Side-chain replacements in a nanobody against the UPF0235 protein Helmi_20270

An arginine on a loop of the bacterial UPF0235 protein Helmi_20270 stood out in this binding site, meeting both side chains and backbone from CDR3, the third binding loop of a 124-residue nanobody. The site also offered other basic residues, prolines, and a leucine beside an aspartate. All structures and outcomes described here came from a structural model and remain unverified predictions.

Target sequence: MGWIQEQPGGSIRFRIRVQPRASKNEVCGLLDDALKVRLTAPPVDGEANAACLQFIAKTLGLSRSQVRLVAGETSRLKTLEVEGVSAEDLRKRFDI

Starting nanobody: EVQLLESGGGEVQPGGSLRLSCAASGFTFSDYYMSWYRQAPGKQREWVSTINTRGSTAYAESVKGRFTISRDNAKNTLYLQMSSLRAEDTAVYYCAREPEGPDMYNYDFGMDVWGQGTLVTVKP

In silico complex, binder last:
């Protein structure tokens, strides 16, 4: 439960831990308080980070504008913020 | 020198079980996330499971409910208990260490140290 943080205004923040140079993009499951995510490209520049955020948006059934990177632009441990989804729906869509 | 050495592979019938071990040396094992990967003939190496430093685990969908990753930090050993084995599980299984720093982006699959692998064959 503590791996997500509901924000004033209804948005949700959560952390992902990226495994780069993977054979495909996939959500792997929760490791303690960070969601493990495998990505084909390393998320260290704007194009790679945009691809990561697009993958998360698609997985959650959200538009890209509903997902943003809050922290960790050059790090594998990234904080994302999403809007337009409940915490319960988010867990269901990540199958956790 | 940092080393990972897998053992426990072999031949098994469908539905059978095996336990793989990975002996780690040359580093502080308890400080690192550890993973199992596998590579079937003619296929790309694929992620199987990860265990973090606190014992939290994640699994590839294809092995959930059948495989269990664990670690014994006192023995510097990573384990993979495999059950309900299927023909598609036939592969060389690799133990791998996830690096601590940002340079992981230069390593295959983000892992800086690999074992030499142990072969698991599930007979048809």
């Amino acid at each position: 439960m503590g791996w997500i943080q509901e924000q004033p205004g209804g948005s949700i923040r959560f952390r992902i831990r990226v495994q780069p140079r993977a054979s495909k993009n996939e959500v792997c499951g929760l490791l303690d308080d960070a969601l493990k995510v495998r990505l084909t490209a390393p998320p260290v520049d704007g194009e790679a980070n945009a691809a990561c955020l697009q993958f998360i948006a698609k997985t959650l059934g959200l538009s890209r504008s509903q997902v943003r990177l809050v922290a960790g632009e050059t790090s594998r441990l990234k904080t994302l913020e999403v809007e337009g989804v409940s915490a319960e729906d988010l867990r269901k869509r990540f199958d956790i | 020198e940092v080393q990972l050495l897998e053992s426990g592979g072999g031949e098994v019938q469908p539905g059978g079980s095996l336990r793989l071990s990975c002996a780690a040396s040359g580093f502080t094992f308890s400080d690192y996330y550890m993973s199992w990967y596998r590579q079937a003939p003619g296929k790309q190496r694929e992620w199987v499971s990860t265990i973090n430093t606190r014992g939290s685990t994640a699994y590839a969908e294809s092995v959930k409910g059948r495989f269990t990753i664990s670690r014994d930090n006192a023995k510097n050993t990573l384990y993979l208990q495999m059950s309900s084995l299927r023909a598609e599980d036939t592969a060389v299984y690799y133990c791998a260490r996830e690096p601590e720093g940002p340079d992981m982006y230069n390593y295959d699959f983000g892992m800086d140290v690999w074992g030499q692998g142990t072969l698991v064959t599930v007979k048809p």

In the starting model, the nanobody's CDR2 faced target L31, D32 and K36, while CDR3 reached target R17, Q19, P20, R21, P43 and R76. Each trial made one or more replacements in the current lead, the best design up to that point, and was judged against it.

Trial 1. For binding to the target, P99G was predicted to be highly detrimental. The backbone of this CDR3 proline had hydrogen-bonded to target R76, and the glycine variant could not be placed reliably. Glycine keeps the backbone carbonyl but is much more flexible, so the ring may have held the loop in shape. Proline stayed.

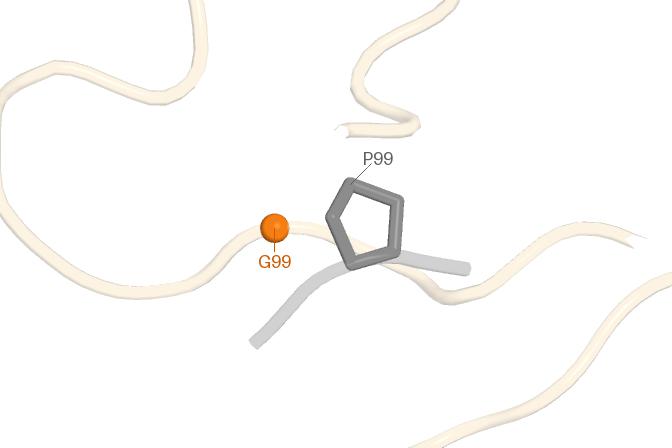
P99G is shown with the old side chain gray and the new one orange; target residues, blue in these close-ups, are too distant to appear here. Here and below, any dashes link polar atoms that lie close in one sampled model; the discussion ignores those that don't recur across predictions.

Trial 2. In our computational screen, Y59I was predicted to weaken binding. This CDR2 tyrosine had only grazed target C28, yet isoleucine left the binding geometry uncertain. So marginal a contact did not explain the loss, and the replacement was dropped.

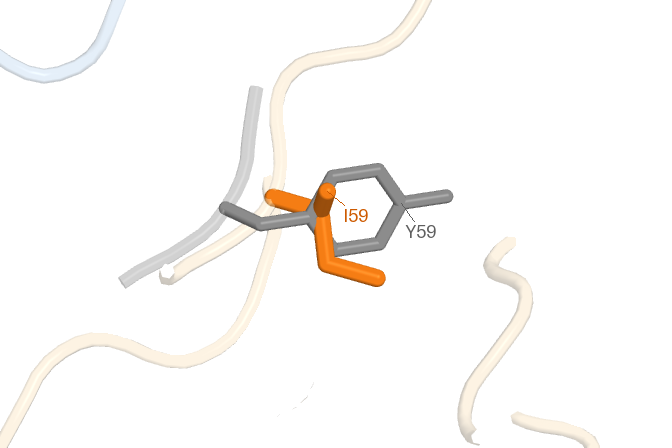
Y59I is shown with no target residue near enough to draw.

Trial 3. The Y33R mutant was expected to bind far less avidly than the current lead. In CDR1, Y33 had rested against target R17 and L31; with arginine, no dependable complex emerged. Trading an aromatic surface for a positive charge beside R17 probably cost packing and added repulsion. Tyrosine was kept.

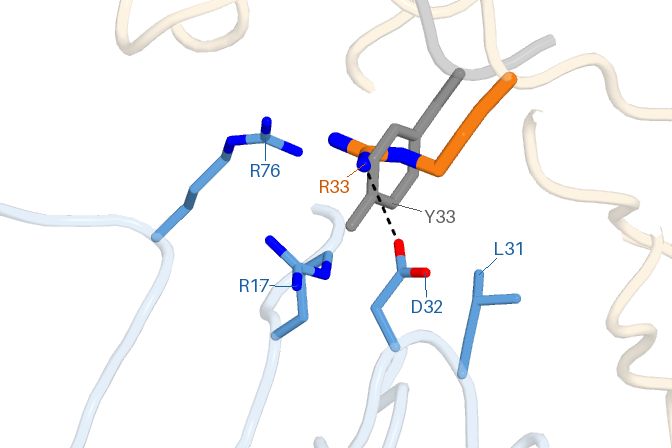
Y33R is shown with target R17, L31, D32 and R76.

Trial 4. P99D was computed to be very detrimental to binding and was discarded. The variant had no trustworthy placement in which to check the CDR3 backbone bond to target R76. An acid might seem a natural partner for that arginine, but aspartate and glycine both fared badly, suggesting that proline's rigidity mattered more.

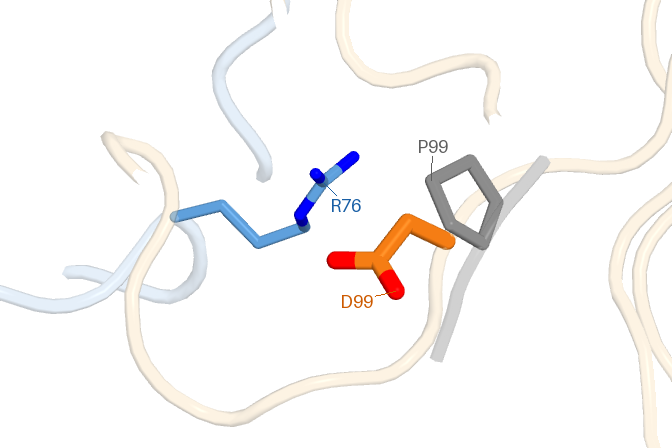
P99D is shown beside target R76.

Trial 5. The screen predicted that T50D/M111N would greatly weaken binding. T50 in CDR2 had lain against target K36, and M111 in CDR3 had brushed target Q19. The variant's position was unresolved. Burying an aspartate can be costly even near a lysine, but the effects of the two replacements could not be separated. Neither was kept.

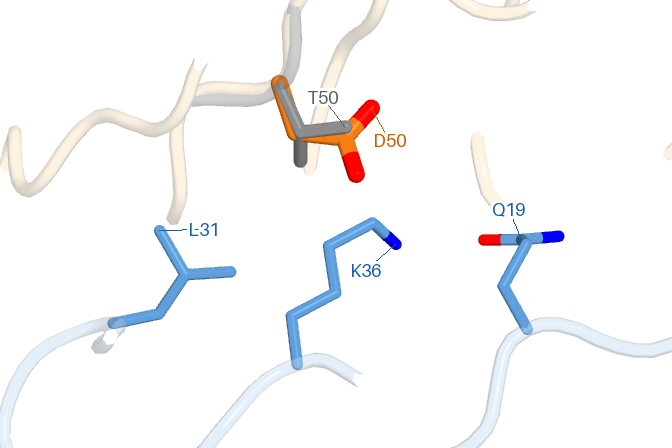
T50D is shown with target Q19, L31 and K36, with the variant laid onto the earlier design's pose.

Trial 6. The E100Q mutant was expected to bind less avidly than the current lead. E100 in CDR3 had bonded to target R76 through its backbone, and the variant could not be positioned with confidence. Glutamine is similar in size but neutral, so attraction to this basic region may have been lost. Glutamate remained.

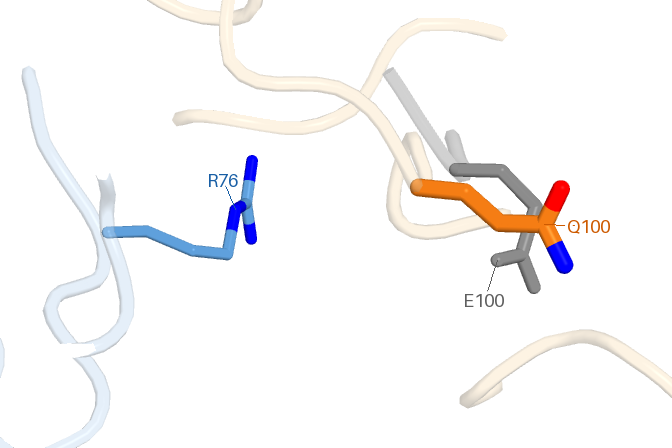
E100Q is shown beside target R76.

Trial 7. For modelled binding, N52Y was strongly detrimental. The CDR2 asparagine had hydrogen-bonded to target D32, whereas tyrosine gave no credible arrangement. Its ring was probably too bulky for a space suited to a short polar group, and it was rejected.

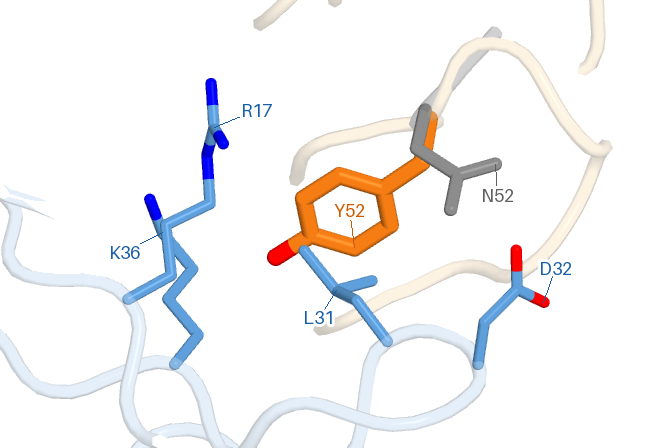
N52Y is shown with target R17, L31, D32 and K36, with the variant overlaid on the earlier design's pose.

Trial 8. In the screen, Y33W was predicted to leave binding about unchanged. Tryptophan preserved the packing against target R17 and L31, although binder E100 lost its backbone bond to target R76 and binder Y105 left target V44. A larger aromatic seemed tolerable without offering a net gain, so the current lead stood.

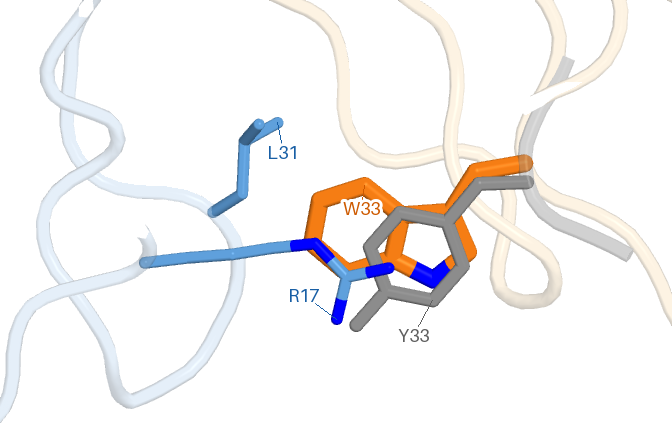
Y33W is shown with target R17 and L31.

Trial 9. The Y33F/E98D mutant was expected to bind much less avidly than the current lead and was set aside. Binder Y33 had covered target R17 and L31, while E98 in CDR3 had formed salt bridges with target R17 and R76. No reliable complex was obtained. The shorter acid may have failed to reach the arginines, though losing the tyrosine hydroxyl could also have mattered.

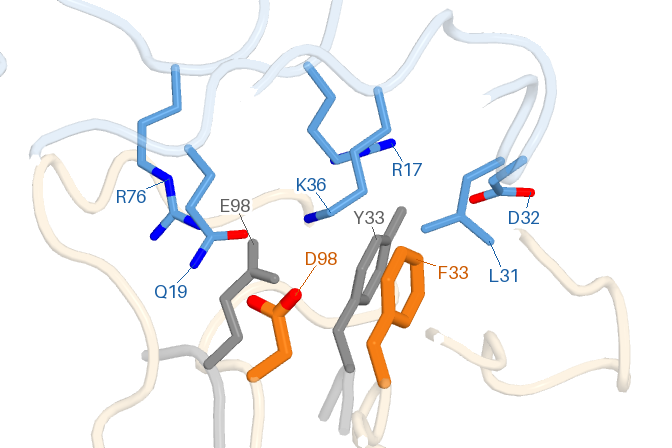
Y33F/E98D is shown with target R17, Q19, L31, D32, K36 and R76.

Trial 10. R54M was predicted to be severely detrimental to binding. The CDR2 arginine had formed a salt bridge with target D32, and with methionine the nanobody's placement became doubtful. Methionine is long but uncharged, which pointed to the charge pair as the useful feature. Arginine stayed.

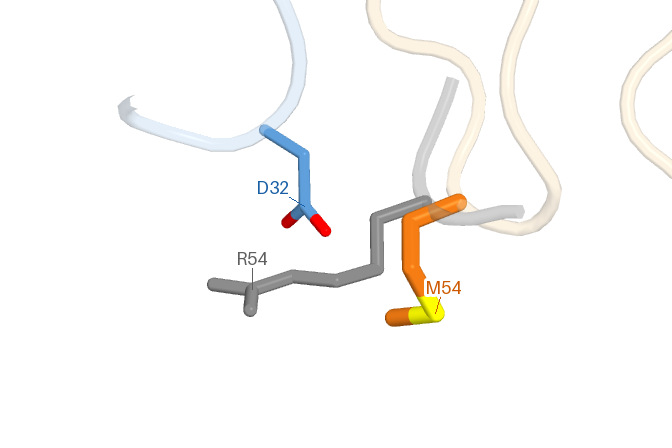
R54M is shown beside target D32.

Trial 11. Our screen predicted much weaker binding for N106W. The CDR3 asparagine had made only glancing contact with target R21, and the variant lacked a convincing binding position. That contact alone did not explain so large a loss, though the bulky indole may have crowded the interface. Tryptophan was not retained.

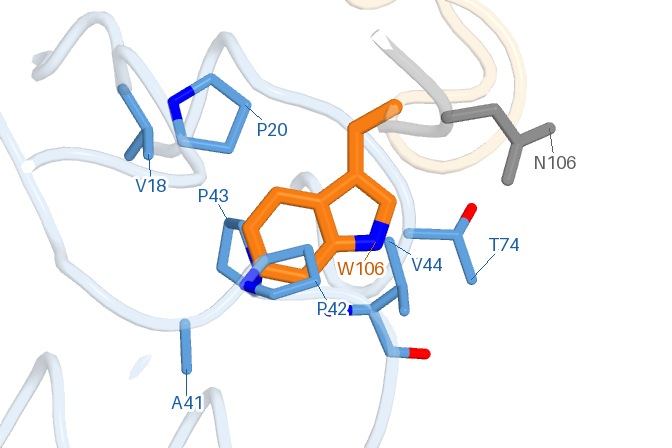
N106W is shown near target V18, P20, P43, V44 and T74, with the variant laid onto the earlier design's pose.

Trial 12. The F109L mutant was expected to bind about as well as the current lead. This CDR3 position kept its backbone hydrogen bond to target Q19, added a main-chain bond with target R21 and touched target A22. The aromatic ring therefore seemed dispensable, but the new contacts brought no clear advantage and leucine was not adopted.

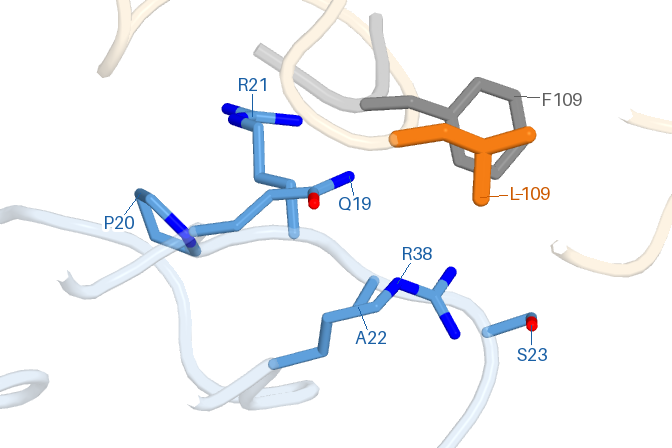
F109L is shown with target Q19 through S23 and R38.

Trial 13. For binding to the target, N106D was predicted to be beneficial. Where asparagine had skimmed target R21, aspartate formed a salt bridge with it and nestled against both R21 and P43. Binder W47 also gained contact with target E26, while binder Y105 lost target V44. Unlike tryptophan, aspartate supplied a complementary charge without extra bulk, the likely source of the gain. This variant became the current lead.

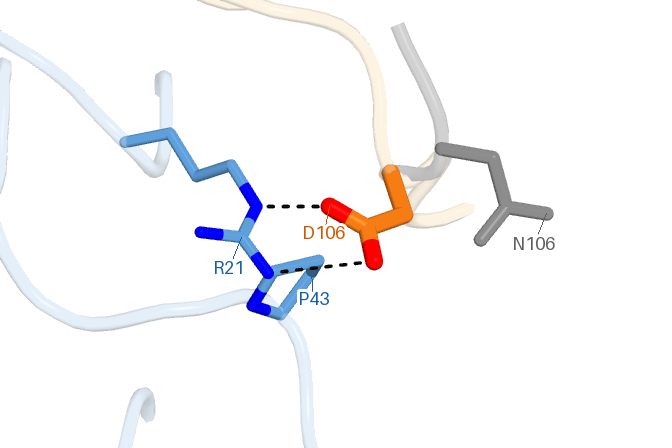
N106D is shown with target R21 and P43.

Trial 14. In the screen, N52S/F109D was predicted to strengthen binding. Binder S52 preserved the hydrogen bond to target D32, and binder D109 kept its backbone bond to target Q19 while adding a salt bridge with target R38. Binder Y33 gained a hydrogen bond to D32, and binder T50 and R54 settled against target L31 and D32, respectively. Framework W47 lost target E26 and K36. The new charge pair, a closer CDR2 fit, or both could have been responsible. Both replacements joined N106D in the current lead.

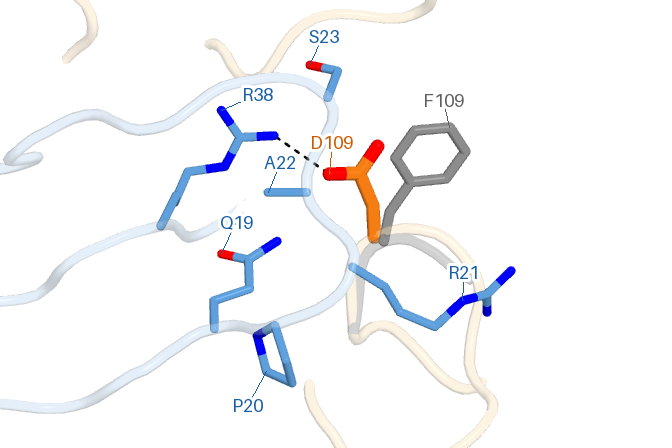
F109D is shown with target Q19 through S23 and R38.

Trial 15. The S52I/S56D mutant was expected to bind far less avidly than the current lead. In CDR2, S52 had bonded to target D32, while S56 had bonded to the backbone of target L30 and D32 and lain against L31 and D32. The variant could not be placed securely. Isoleucine removed a hydroxyl and aspartate put like charge near D32, so either could have done the damage. Both serines stayed.

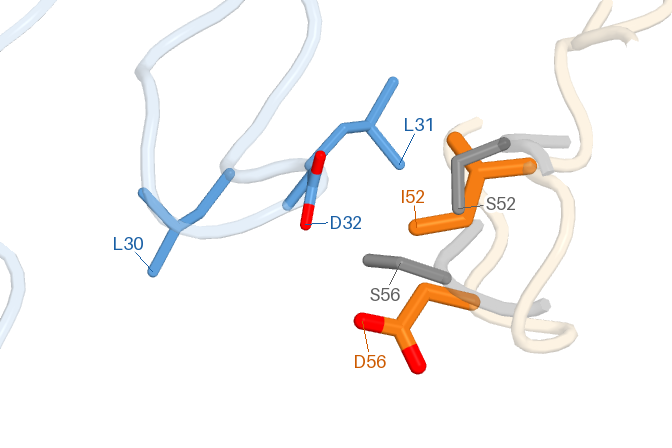
S52I/S56D is shown with target L30, L31 and D32.

Trial 16. A58V/E98R was computed to be detrimental to binding. In CDR2, valine added target C28 to alanine's contacts with G29 and L31. Binder E98, by now paired with target R17 and K36, gave way to a positive charge near K36. The nanobody shifted: its M104 and Y105 gained contacts with target R76 and its D106 paired with K36, but its Y33, Y37 and T50 lost contacts with target R17, Q19 and L31, respectively. Charge reversal was a plausible cause, though it was not tested alone. Neither replacement was kept.

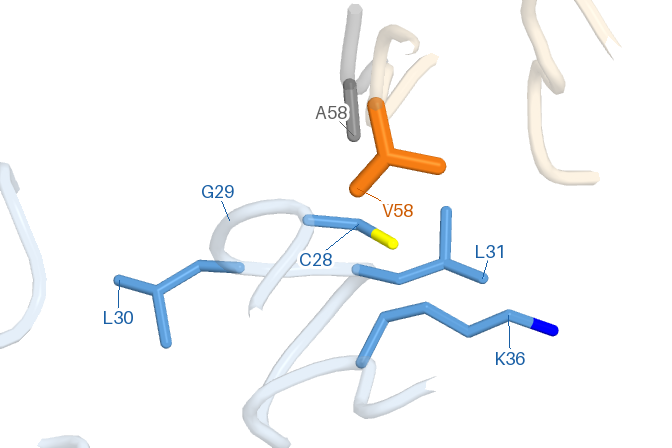
A58V is shown with target C28, G29, L30, L31 and K36.

Trial 17. The screen predicted essentially unchanged binding for G110D. The CDR3 glycine had lightly touched target Q19 and P20; aspartate lay against Q19 and hydrogen-bonded to it. Binder W47 and P99 gained contacts too, but binder D109 lost its links to target Q19 and R38, and binder S56 its bond to target L30. Gains and losses apparently cancelled, and glycine remained.

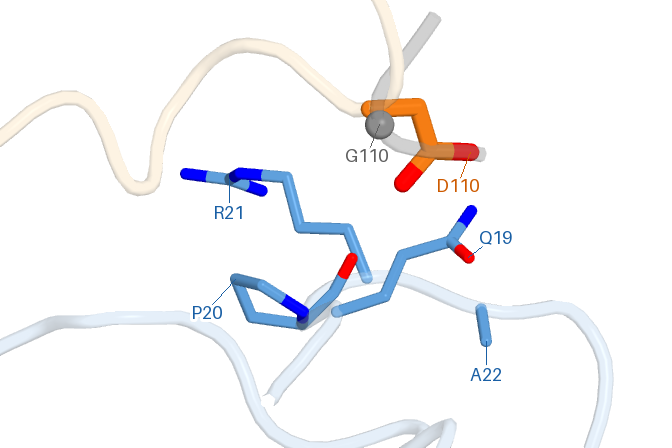
G110D is shown with target Q19, P20, R21 and A22.

Trial 18. The P102L mutant was expected to bind more avidly than the current lead. The CDR3 proline had simply rested on target S75. Leucine's backbone hydrogen-bonded to S75 and to the main chain of target R76, and the residue packed against target L77. Binder M104, Y105 and D106 also gained packing with target S75, R76 and R21, respectively. Removing proline frees a backbone NH and relaxes the chain, which may have let the loop fit more closely. The replacement was carried forward.

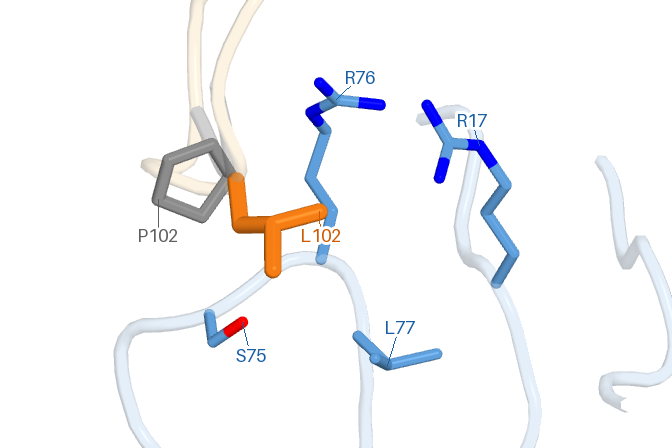
P102L is shown with target R17, S75, R76 and L77.

Trial 19. For predicted binding, L102Y was highly detrimental. Tyrosine lay against target P20, T74, S75 and R76, but lacked leucine's backbone bonds and its contact with target L77. Binder M104 lost target P20 and P43, and framework K64 lost its salt bridge with target D95. The large ring probably displaced the loop, and leucine was retained.

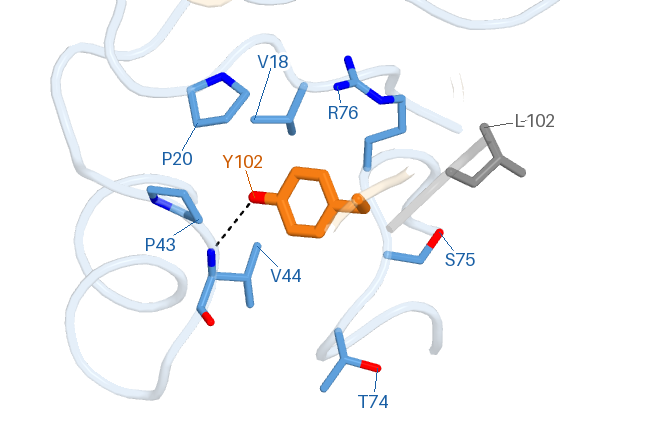
L102Y is shown near target P20, P43, T74, S75 and R76, with the old binder laid onto the new pose.

The best design overall came from trial 18. It carried N52S/P102L/N106D/F109D, had a confidently modelled interface, and was predicted to bind far better than the starting nanobody.

Final sequence: EVQLLESGGGEVQPGGSLRLSCAASGFTFSDYYMSWYRQAPGKQREWVSTISTRGSTAYAESVKGRFTISRDNAKNTLYLQMSSLRAEDTAVYYCAREPEGLDMYDYDDGMDVWGQGTLVTVKP

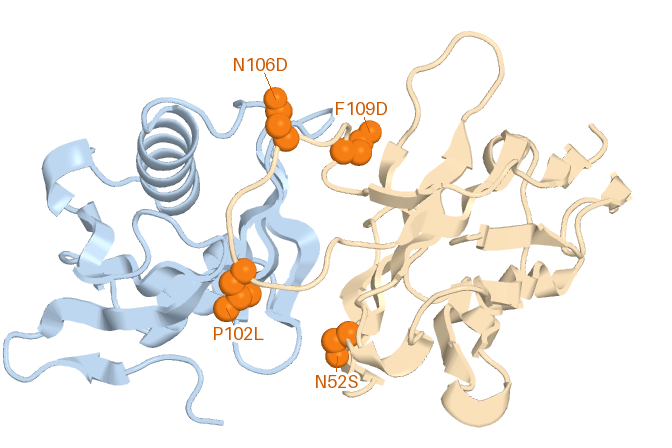
The whole final complex is shown with the target pale blue, the binder pale orange, and side chains that differ from the start as orange spheres.

Taken together, the predictions favored a binder that met the target's basic residues with well-placed CDR3 acids: E98 for target R17, K36 and R76, D106 for target R21, and D109 for target R38, although D109 was only introduced alongside S52. A further acid at binder position 110 added no clear benefit. Around target R76, backbone shape appeared to matter, with proline preferred at binder position 99 and leucine at 102.

At target L31 and D32, the predictions favored tyrosine or tryptophan at binder position 33, small polar residues at 52 and 56, and arginine at 54. They argued against large aromatics at binder positions 52, 102 and 106, arginine at 33, isoleucine at 59, and removing the charge at 54 or 100. Shortening or reversing the acid at 98, and adding acids at 50 or 56, also looked best avoided, though that evidence came only from paired replacements.